# Designing a minibinder for a Nitrospinota sigma factor domain protein

The target is an RNA polymerase sigma factor 70 region 4 type 2 domain-containing protein from Nitrospinota.

Target sequence: MNETTTVANLDELGIVPGNMEKESWLDCLAEGIDDLPVTERLIISLFYYEGLTIQEIALVLEMAEPEVSKIHYDTVLELLKR

Starting binder, the first baseline: PSEEEREKLKELFRGLAEYLEELVEEMEESGEYSKKEINKHKIIAKILKAAAESEKLIDDVIEALQ

Predicted complex (target, then binder):
């Protein structure tokens, strides 16, 4: 019930970037990474921190490329919805 | 989603990513934050920048907010 996205609320309220609410929301997103299941968190870290391609991640984790691609996309979407 | 909704969200994501990159630089210079905390914020900044350039992801986020 109280899972309204902070991003949408800030935009609707006309809040200018550079406020404490913006920093708090970004910290909440970063903490959301810790809440991810192990596989999801690993895929996100390999893709965004290490810069691996989906194909490289699939090789490293011994997963099918479509599975990695789906998990990557769904995980990013889930994080942005917080 | 309308073109206006897409542009507003893209601009918000880009602005947040730029802000977060500046915050990360301050975190690194302060020496008060662990590498893990810094890396999580860097990952979020990269996600926001990538999302701002993906119309499919922008549309999906807008739909999820409705």
């Amino acid at each position: 019930m109280n899972e309204t996205t902070t991003v949408a609320n800030l935009d609707e309220l006309g809040i200018v970037p550079g406020n404490m609410e913006k920093e708090s929301w970004l910290d909440c997103l970063a903490e959301g990474i810790d809440d991810l299941p192990v596989t999801e968190r690993l895929i996100i870290s390999l893709f965004y921190y290490e810069g691996l391609t989906i194909q490289e991640i699939a090789l490293v984790l011994e997963m099918a490329e479509p599975e990695v691609s789906k998990i990557h996309y769904d995980t990013v979407l889930e994080l942005l919805k917080r | 989603p309308s073109e206006e909704e897409r542009e507003k969200l893209k601009e918000l994501f880009r602005g947040l990513a730029e802000y977060l990159e500046e915050l990360v630089e301050e975190m690194e210079e302060s020496g008060e934050y662990s590498k893990k905390e810094i890396n999580k914020h860097k990952i979020i900044a990269k996600i926001l920048k990538a999302a701002a350039e993906s119309e499919k992801l922008i549309d999906d986020v807008i739909e999820a907010l409705q």

All structures and binding changes here are computed predictions, unconfirmed by measurement.

## Design 1

Problem: In binder helix 1, Phe13 touches target Leu80, while Tyr19 lies against target Lys22, Glu23 and Leu26 and hydrogen-bonds to Glu23. Are F13E and Y19W predicted to compromise binding?

Solution: Yes, severely, so the baseline stays. No reliable pose emerges. A charge beside Leu80 or an oversized ring at position 19 could be responsible.

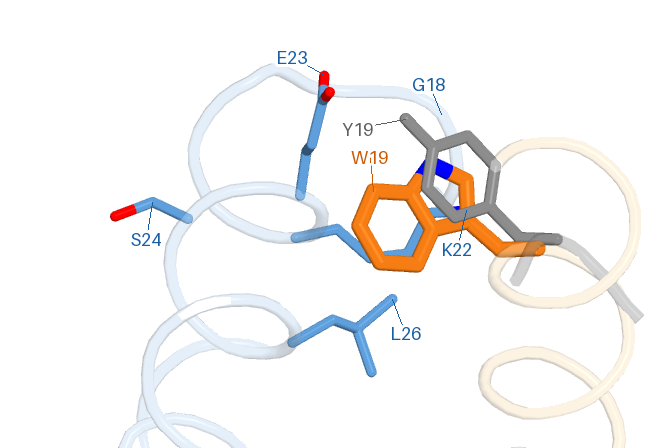
Y19W overlaid on the baseline pose near target Lys22, Glu23 and Leu26, with the old side chain gray, the new orange and target residues blue. The close-ups each come from a single predicted structure, whose polar contacts are dashed; the description keeps to bonds found in a majority of the models.

## Design 2

Problem: In binder helix 2, Asn39 hydrogen-bonds to target Tyr49, and Ile43 contacts target Ile33, Tyr48 and Tyr49. What's the likely effect of N39I with I43W?

Solution: A large predicted loss in binding, and neither substitution is kept. Ile39 touches Tyr49 without the hydrogen bond, and Trp43 trades Tyr48 for target Ser45. The missing bond and added bulk may both matter.

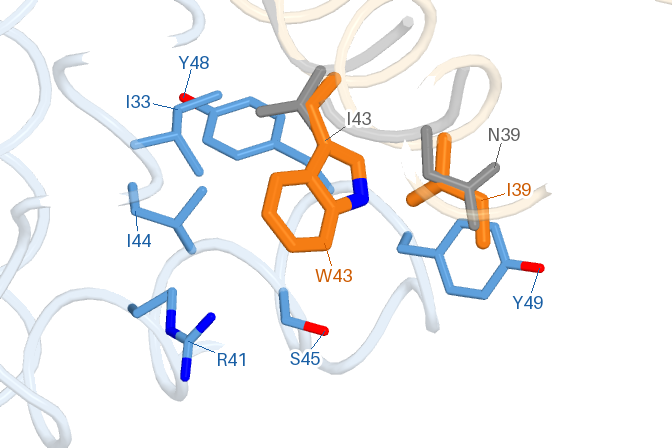
N39I and I43W beside target Ile33, Ser45, Tyr48 and Tyr49.

## Design 3

Problem: Binder Leu12 in helix 1 has no steady contact, while Ile47 in helix 2 meets target Tyr48 and Leu80. Claim: L12R with I47W improves predicted binding. Agree or disagree?

Solution: Disagree; it fares far worse and is dropped. The binder cannot be placed confidently, perhaps because tryptophan overfills the space isoleucine occupies.

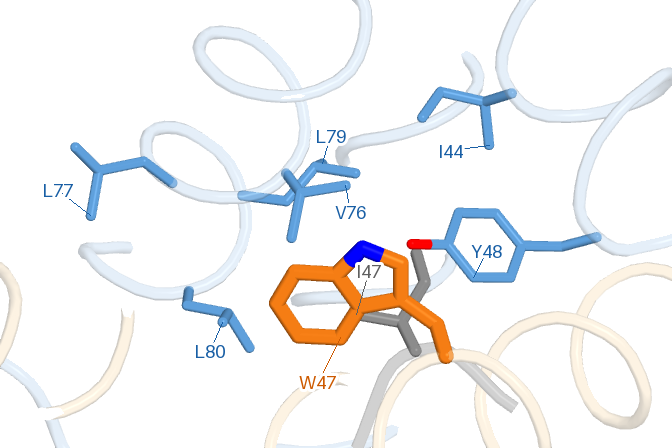
I47W overlaid on the baseline pose near target Tyr48 and Leu80.

## Design 4

Problem: In binder helix 2, Lys46 rests on target Tyr48, which Ala50 only grazes. With K46E and A50G, is predicted binding better, worse or the same?

Solution: About the same, so the baseline stays. Glu46 still meets Tyr48, suggesting that charge matters little there. Gly50 makes no steady contact, and binder His41 and Ile47 lose target Ala30 and Leu80, respectively, at little apparent cost.

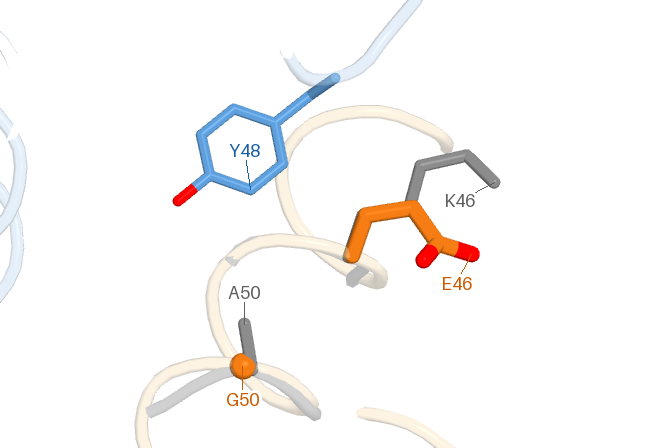
K46E and A50G beside target Tyr48.

## Design 5

Problem: In binder helix 1, Leu9 has no lasting contact, while Tyr19 covers target Lys22, Glu23 and Leu26. Are L9W and Y19K expected to compromise binding?

Solution: Yes, greatly, and both are discarded. Neither new residue holds a target contact, and binder Phe13 leaves target Leu80. Flexible lysine probably cannot replace the ring's flat packing surface.

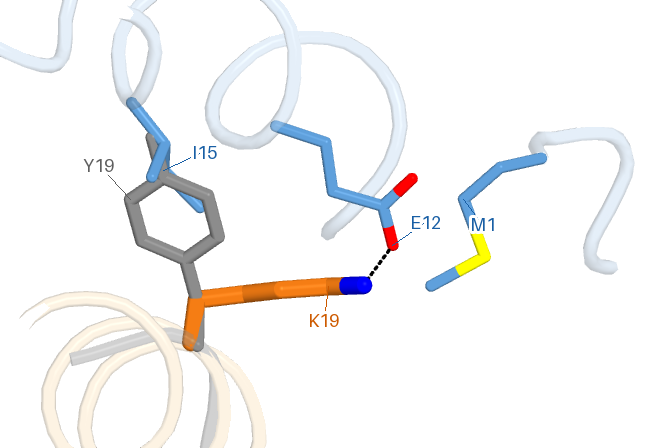
Y19K near target Met1, Glu12 and Ile15, with the old binder overlaid on the new pose.

## Design 6

Problem: In binder helix 2, Ile43 meets target Ile33, Tyr48 and Tyr49, and Ile44 meets target Leu29, Ala30 and Ile33. What's the likely effect of I43H with I44V?

Solution: Much weaker predicted binding, so the baseline stays. The pose is uncertain, but polar histidine and shorter valine plausibly cover this hydrophobic patch less well.

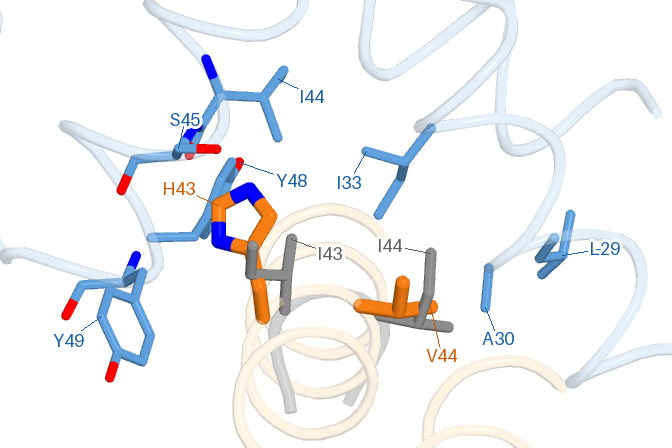
I43H and I44V overlaid on the baseline pose near target Leu29, Ile33, Tyr48 and Tyr49.

## Design 7

Problem: Binder Leu16 in helix 1 touches target Lys22, Trp25 and Leu26. Binder Leu57 in helix 3 contacts target Tyr73, Leu77 and Leu80, with a backbone hydrogen bond to Tyr73. Claim: L16V with L57A improves predicted binding. Agree or disagree?

Solution: Disagree; it is far worse and is set aside. No dependable pose results. Shortening both leucines may leave gaps against the target.

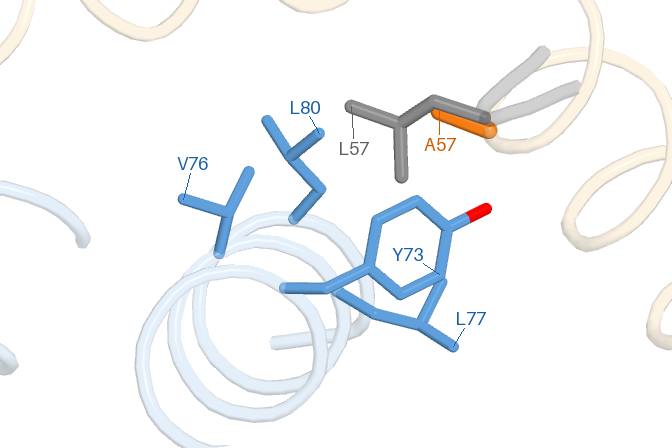
L57A overlaid on the baseline pose near target Tyr73, Leu77 and Leu80.

## Design 8

Problem: Binder Leu16 contacts target Lys22, Trp25 and Leu26, and one turn along, binder Tyr19 covers target Lys22, Glu23 and Leu26. With L16I and Y19E, is predicted binding better, worse or the same?

Solution: Far worse, so the baseline stays. Ile16 retains only Trp25, and Glu19 forms a salt bridge with Lys22. The pose shifts, and binder His41 loses its hydrogen bond to target Asp27. The new interactions apparently cannot repay these losses.

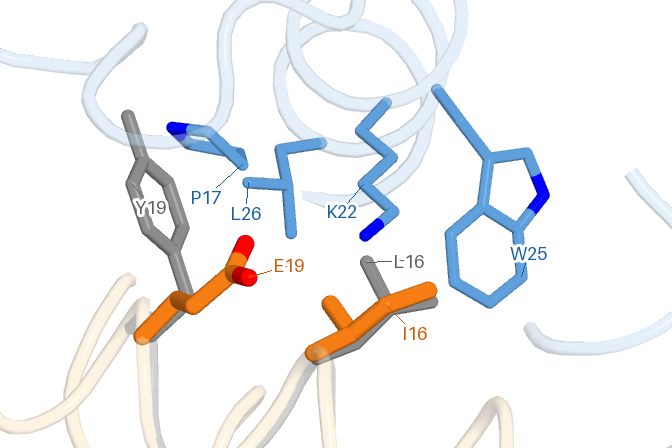
L16I and Y19E near target Lys22, Trp25 and Leu26, with the old binder overlaid on the new pose.

## Design 9

Problem: Binder Tyr19 covers target Lys22, Glu23 and Leu26, while Leu48 in binder helix 2 grazes target Leu26 and Leu80. Are Y19Q and L48I predicted to compromise binding?

Solution: Yes, badly, and both are dropped. The binder shifts, Gln19 has no steady partner, and Ile48 only brushes target Trp25 and Leu80. Losing the ring is again a plausible cause.

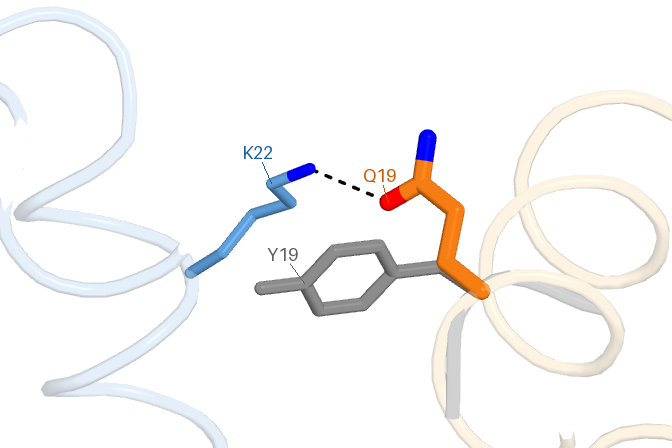
Y19Q near target Lys22, with the old binder overlaid on the new pose.

## Design 10

Problem: Binder Lys46 rests on target Tyr48, and Lys56 in binder helix 3 holds target Tyr73 through packing and hydrogen bonds. What's the likely effect of K46V with K56W?

Solution: A large predicted loss, so the baseline stays. The binder finds no convincing placement. Tryptophan may disrupt the bonding to Tyr73, and valine is less suited to helices than lysine.

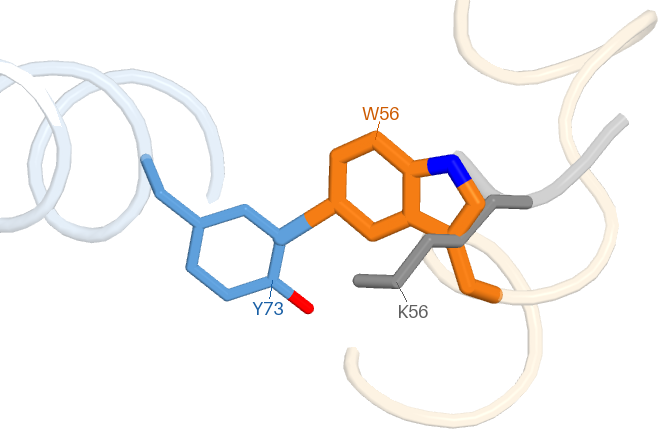
K56W beside target Tyr73.

## Design 11

Problem: Binder Ile43 contacts target Ile33, Tyr48 and Tyr49, and binder Leu57 contacts target Tyr73, Leu77 and Leu80. Claim: I43M with L57P improves predicted binding. Agree or disagree?

Solution: Disagree; it is far worse and is discarded. No trustworthy pose appears. Proline lacks a backbone amide hydrogen and may distort helix 3, while methionine's own effect remains unknown.

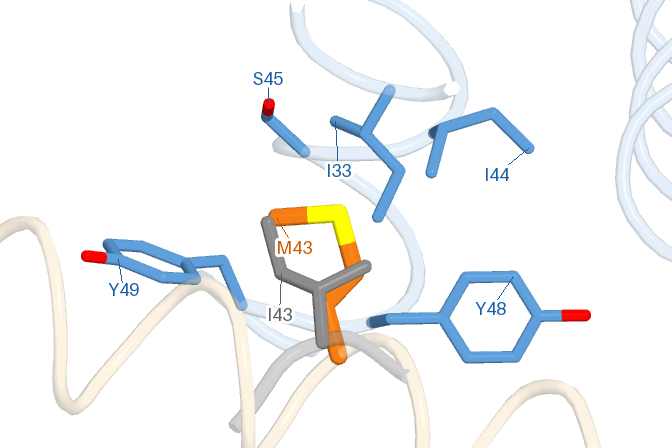
I43M beside target Ile33, Tyr48 and Tyr49.

## Design 12

Problem: In binder helix 1, Leu16 touches target Lys22, Trp25 and Leu26, and Leu20 also meets Leu26. With L16P and L20A, is predicted binding better, worse or the same?

Solution: Worse, so the baseline stays. Pro16 keeps only Trp25, which binder Phe13 and Leu48 now also reach, and Ala20 still touches Leu26. Helix strain and thinner packing probably outweigh the added contacts.

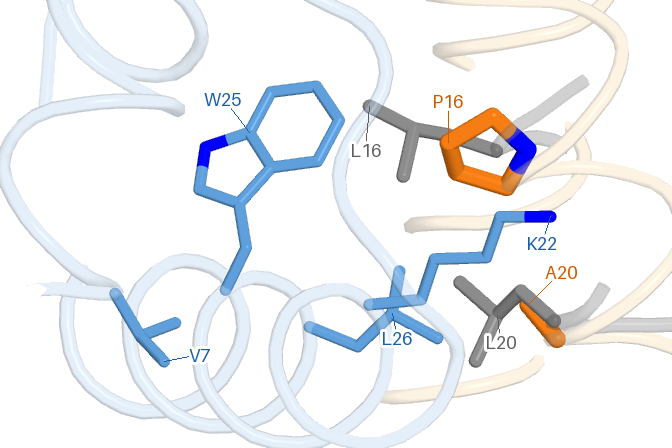
L16P and L20A beside target Lys22, Trp25 and Leu26.

## Design 13

Problem: In binder helix 3, Leu57 lies against target Tyr73, Leu77 and Leu80, and Ala64 against target Lys81. Are L57F and A64S expected to compromise binding?

Solution: Yes, and neither is kept. Ser64 retains Lys81 and Phe57 adds target Val76, but binder positions 56 and 57 both lose their backbone hydrogen bonds to Tyr73. The larger ring may disturb that fit.

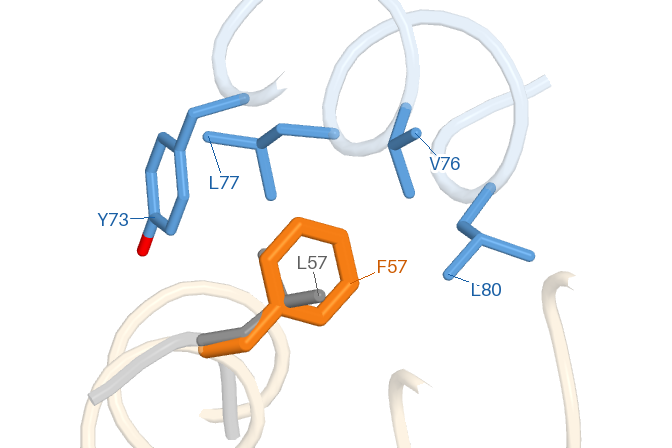
L57F beside target Tyr73, Val76, Leu77 and Leu80.

## Design 14

Problem: Binder Leu12 in helix 1 and Leu65 in helix 3 both lack a consistent target partner. What's the likely effect of L12E with L65F?

Solution: A predicted gain in binding, and both enter the baseline. Phe65 lies against target Lys81, and Glu12 brushes target Leu13, although binder Tyr19 loses its hydrogen bond to target Glu23. The ring may extend the interface along lysine's hydrocarbon stem, but either substitution could be responsible.

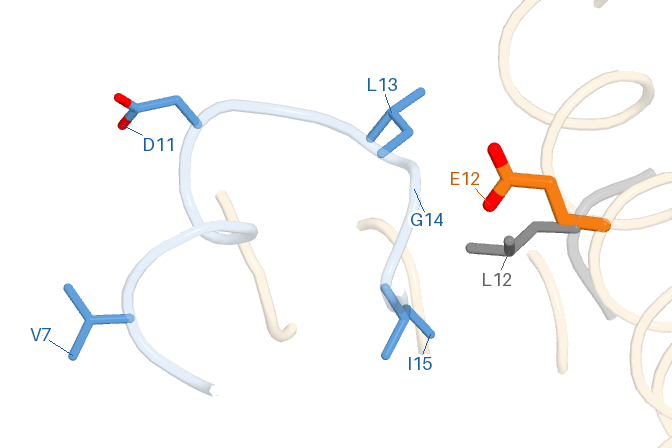
L12E near target Asp11, Leu13 and Ile15.

## Design 15

Problem: In binder helix 2, Lys40 touches target Ala30 and Ile33 and forms a salt bridge with target Asp34, while Ile44 meets target Leu29, Ala30 and Ile33. Claim: K40V with I44Y improves predicted binding. Agree or disagree?

Solution: Disagree; it is far worse and is dropped. Both new residues touch Leu29 and Ile33, and Tyr44 reaches target Leu79, but the salt bridge disappears and the pose shifts. Tyrosine's bulk and the lost charge pair may both contribute.

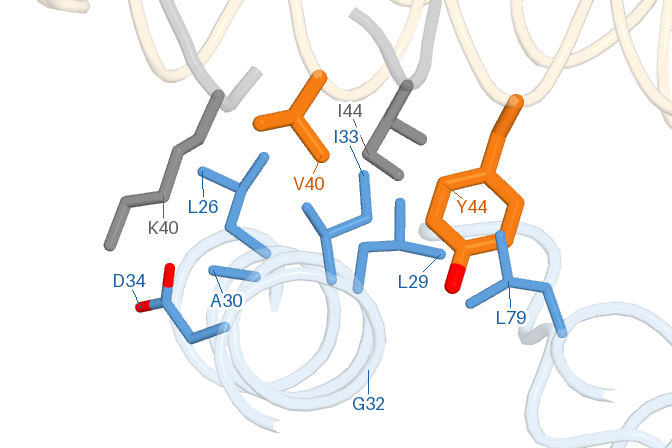
K40V and I44Y near target Leu29, Ile33, Asp34 and Leu79.

## Design 16

Problem: Binder Leu23 in helix 1 rests on target Glu23, while Ser54 in a binder loop has no steady contact. With L23K and S54D, is predicted binding better, worse or the same?

Solution: Better, and both join the baseline. Lys23 keeps the packing and adds salt bridges to target Glu23 and Asp27, whereas Asp54 only grazes target Tyr73. Charge pairing is the likelier explanation, though neither substitution is tested alone.

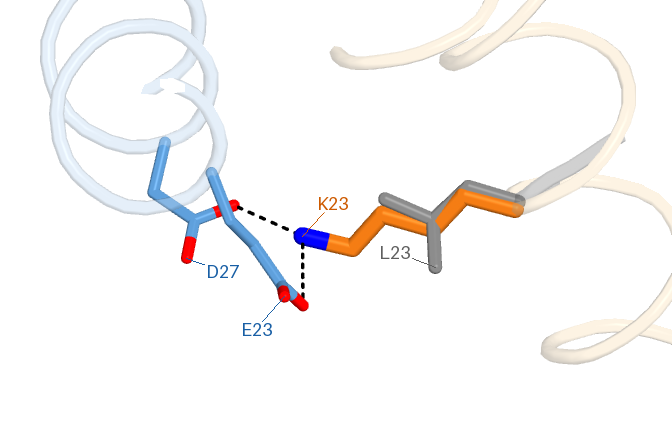
L23K beside target Glu23 and Asp27.

## Design 17

Problem: Binder Leu16 touches target Lys22, Trp25 and Leu26, and binder Lys46 rests on target Tyr48. Are L16N and K46R predicted to compromise binding?

Solution: No, it is about equal, and the baseline stays. Asn16 gives up Trp25, which binder Phe13 picks up, and Arg46 adds a hydrogen bond to the Tyr48 backbone. Binder Lys23 loses its salt bridge to target Glu23. Gains and losses may cancel.

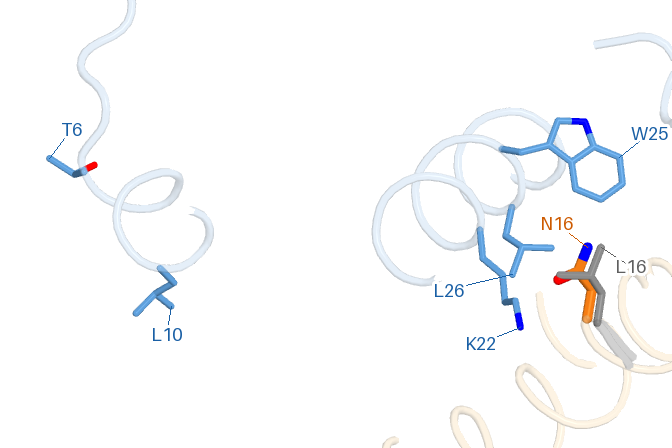
L16N beside target Lys22, Trp25 and Leu26.

## Design 18

Problem: In binder helix 1, Tyr19 now contacts target Lys22 and Leu26, while Glu25 has no regular partner. What's the likely effect of Y19F with E25K?

Solution: No real change is predicted, so the baseline stays. Phe19 meets target Glu23 and Leu26, and Lys25 holds no contact. The ring at position 19 seems to matter more than its hydroxyl.

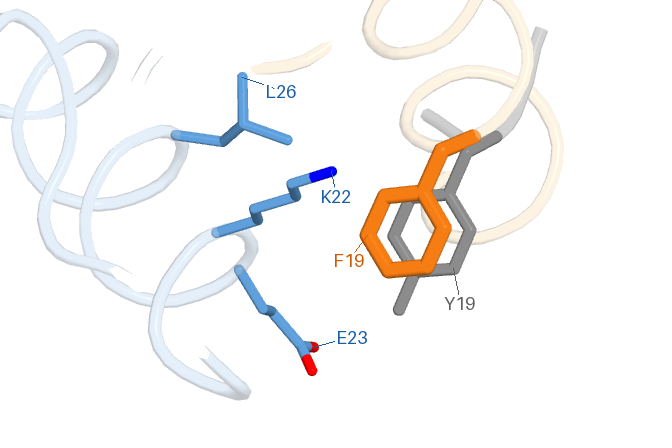
Y19F beside target Lys22, Glu23 and Leu26.

## The final binder

Design 16 is the overall best. It carries L12E, L23K, S54D and L65F, has a confidently modelled interface, and is predicted to bind far better than the starting binder.

Final sequence: PSEEEREKLKEEFRGLAEYLEEKVEEMEESGEYSKKEINKHKIIAKILKAAAEDEKLIDDVIEAFQ

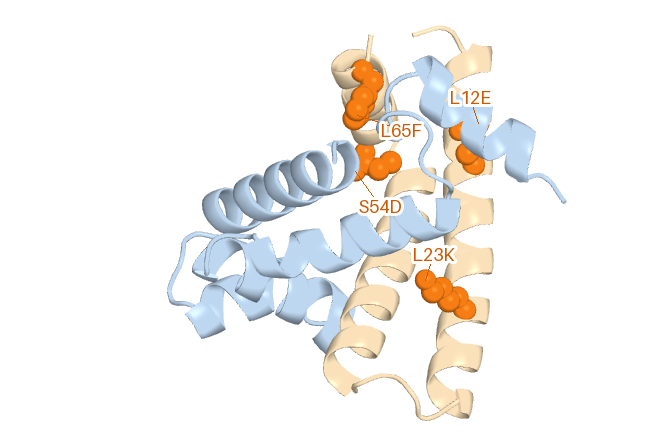
The final complex, with the target pale blue, the binder pale orange and the substituted side chains as orange spheres.

## What the predictions favor

Every substitution comes paired with another, so preferences at single positions are inferences.

The predictions favor a core of medium-sized hydrophobic side chains. Binder Ile43, Ile44 and Ile47 cover the target surface around Ile33 and Tyr48, while binder Phe13, Leu57 and Val61 gather at target Leu80. Against target Leu26, they favor tyrosine or phenylalanine at binder position 19, supported by Leu16 and Leu20.

Around that core, they favor matched polar groups: binder Lys23 with target Glu23 and Asp27, binder Lys36 and Lys40 with target Asp34, and hydrogen bonds from binder Asn39, His41 and Lys56 to target Tyr49, Asp27 and Tyr73, respectively. Both predicted gains come from positions that initially make little or no contact, including 65, where phenylalanine finally meets target Ile15 and Lys81. Binder position 46 appears to accept a long side chain of either charge.

The predictions argue against large aromatic rings at binder positions 43, 44, 47, 56 and 57, nonaromatic polar residues at 19, and proline within the contacting helices.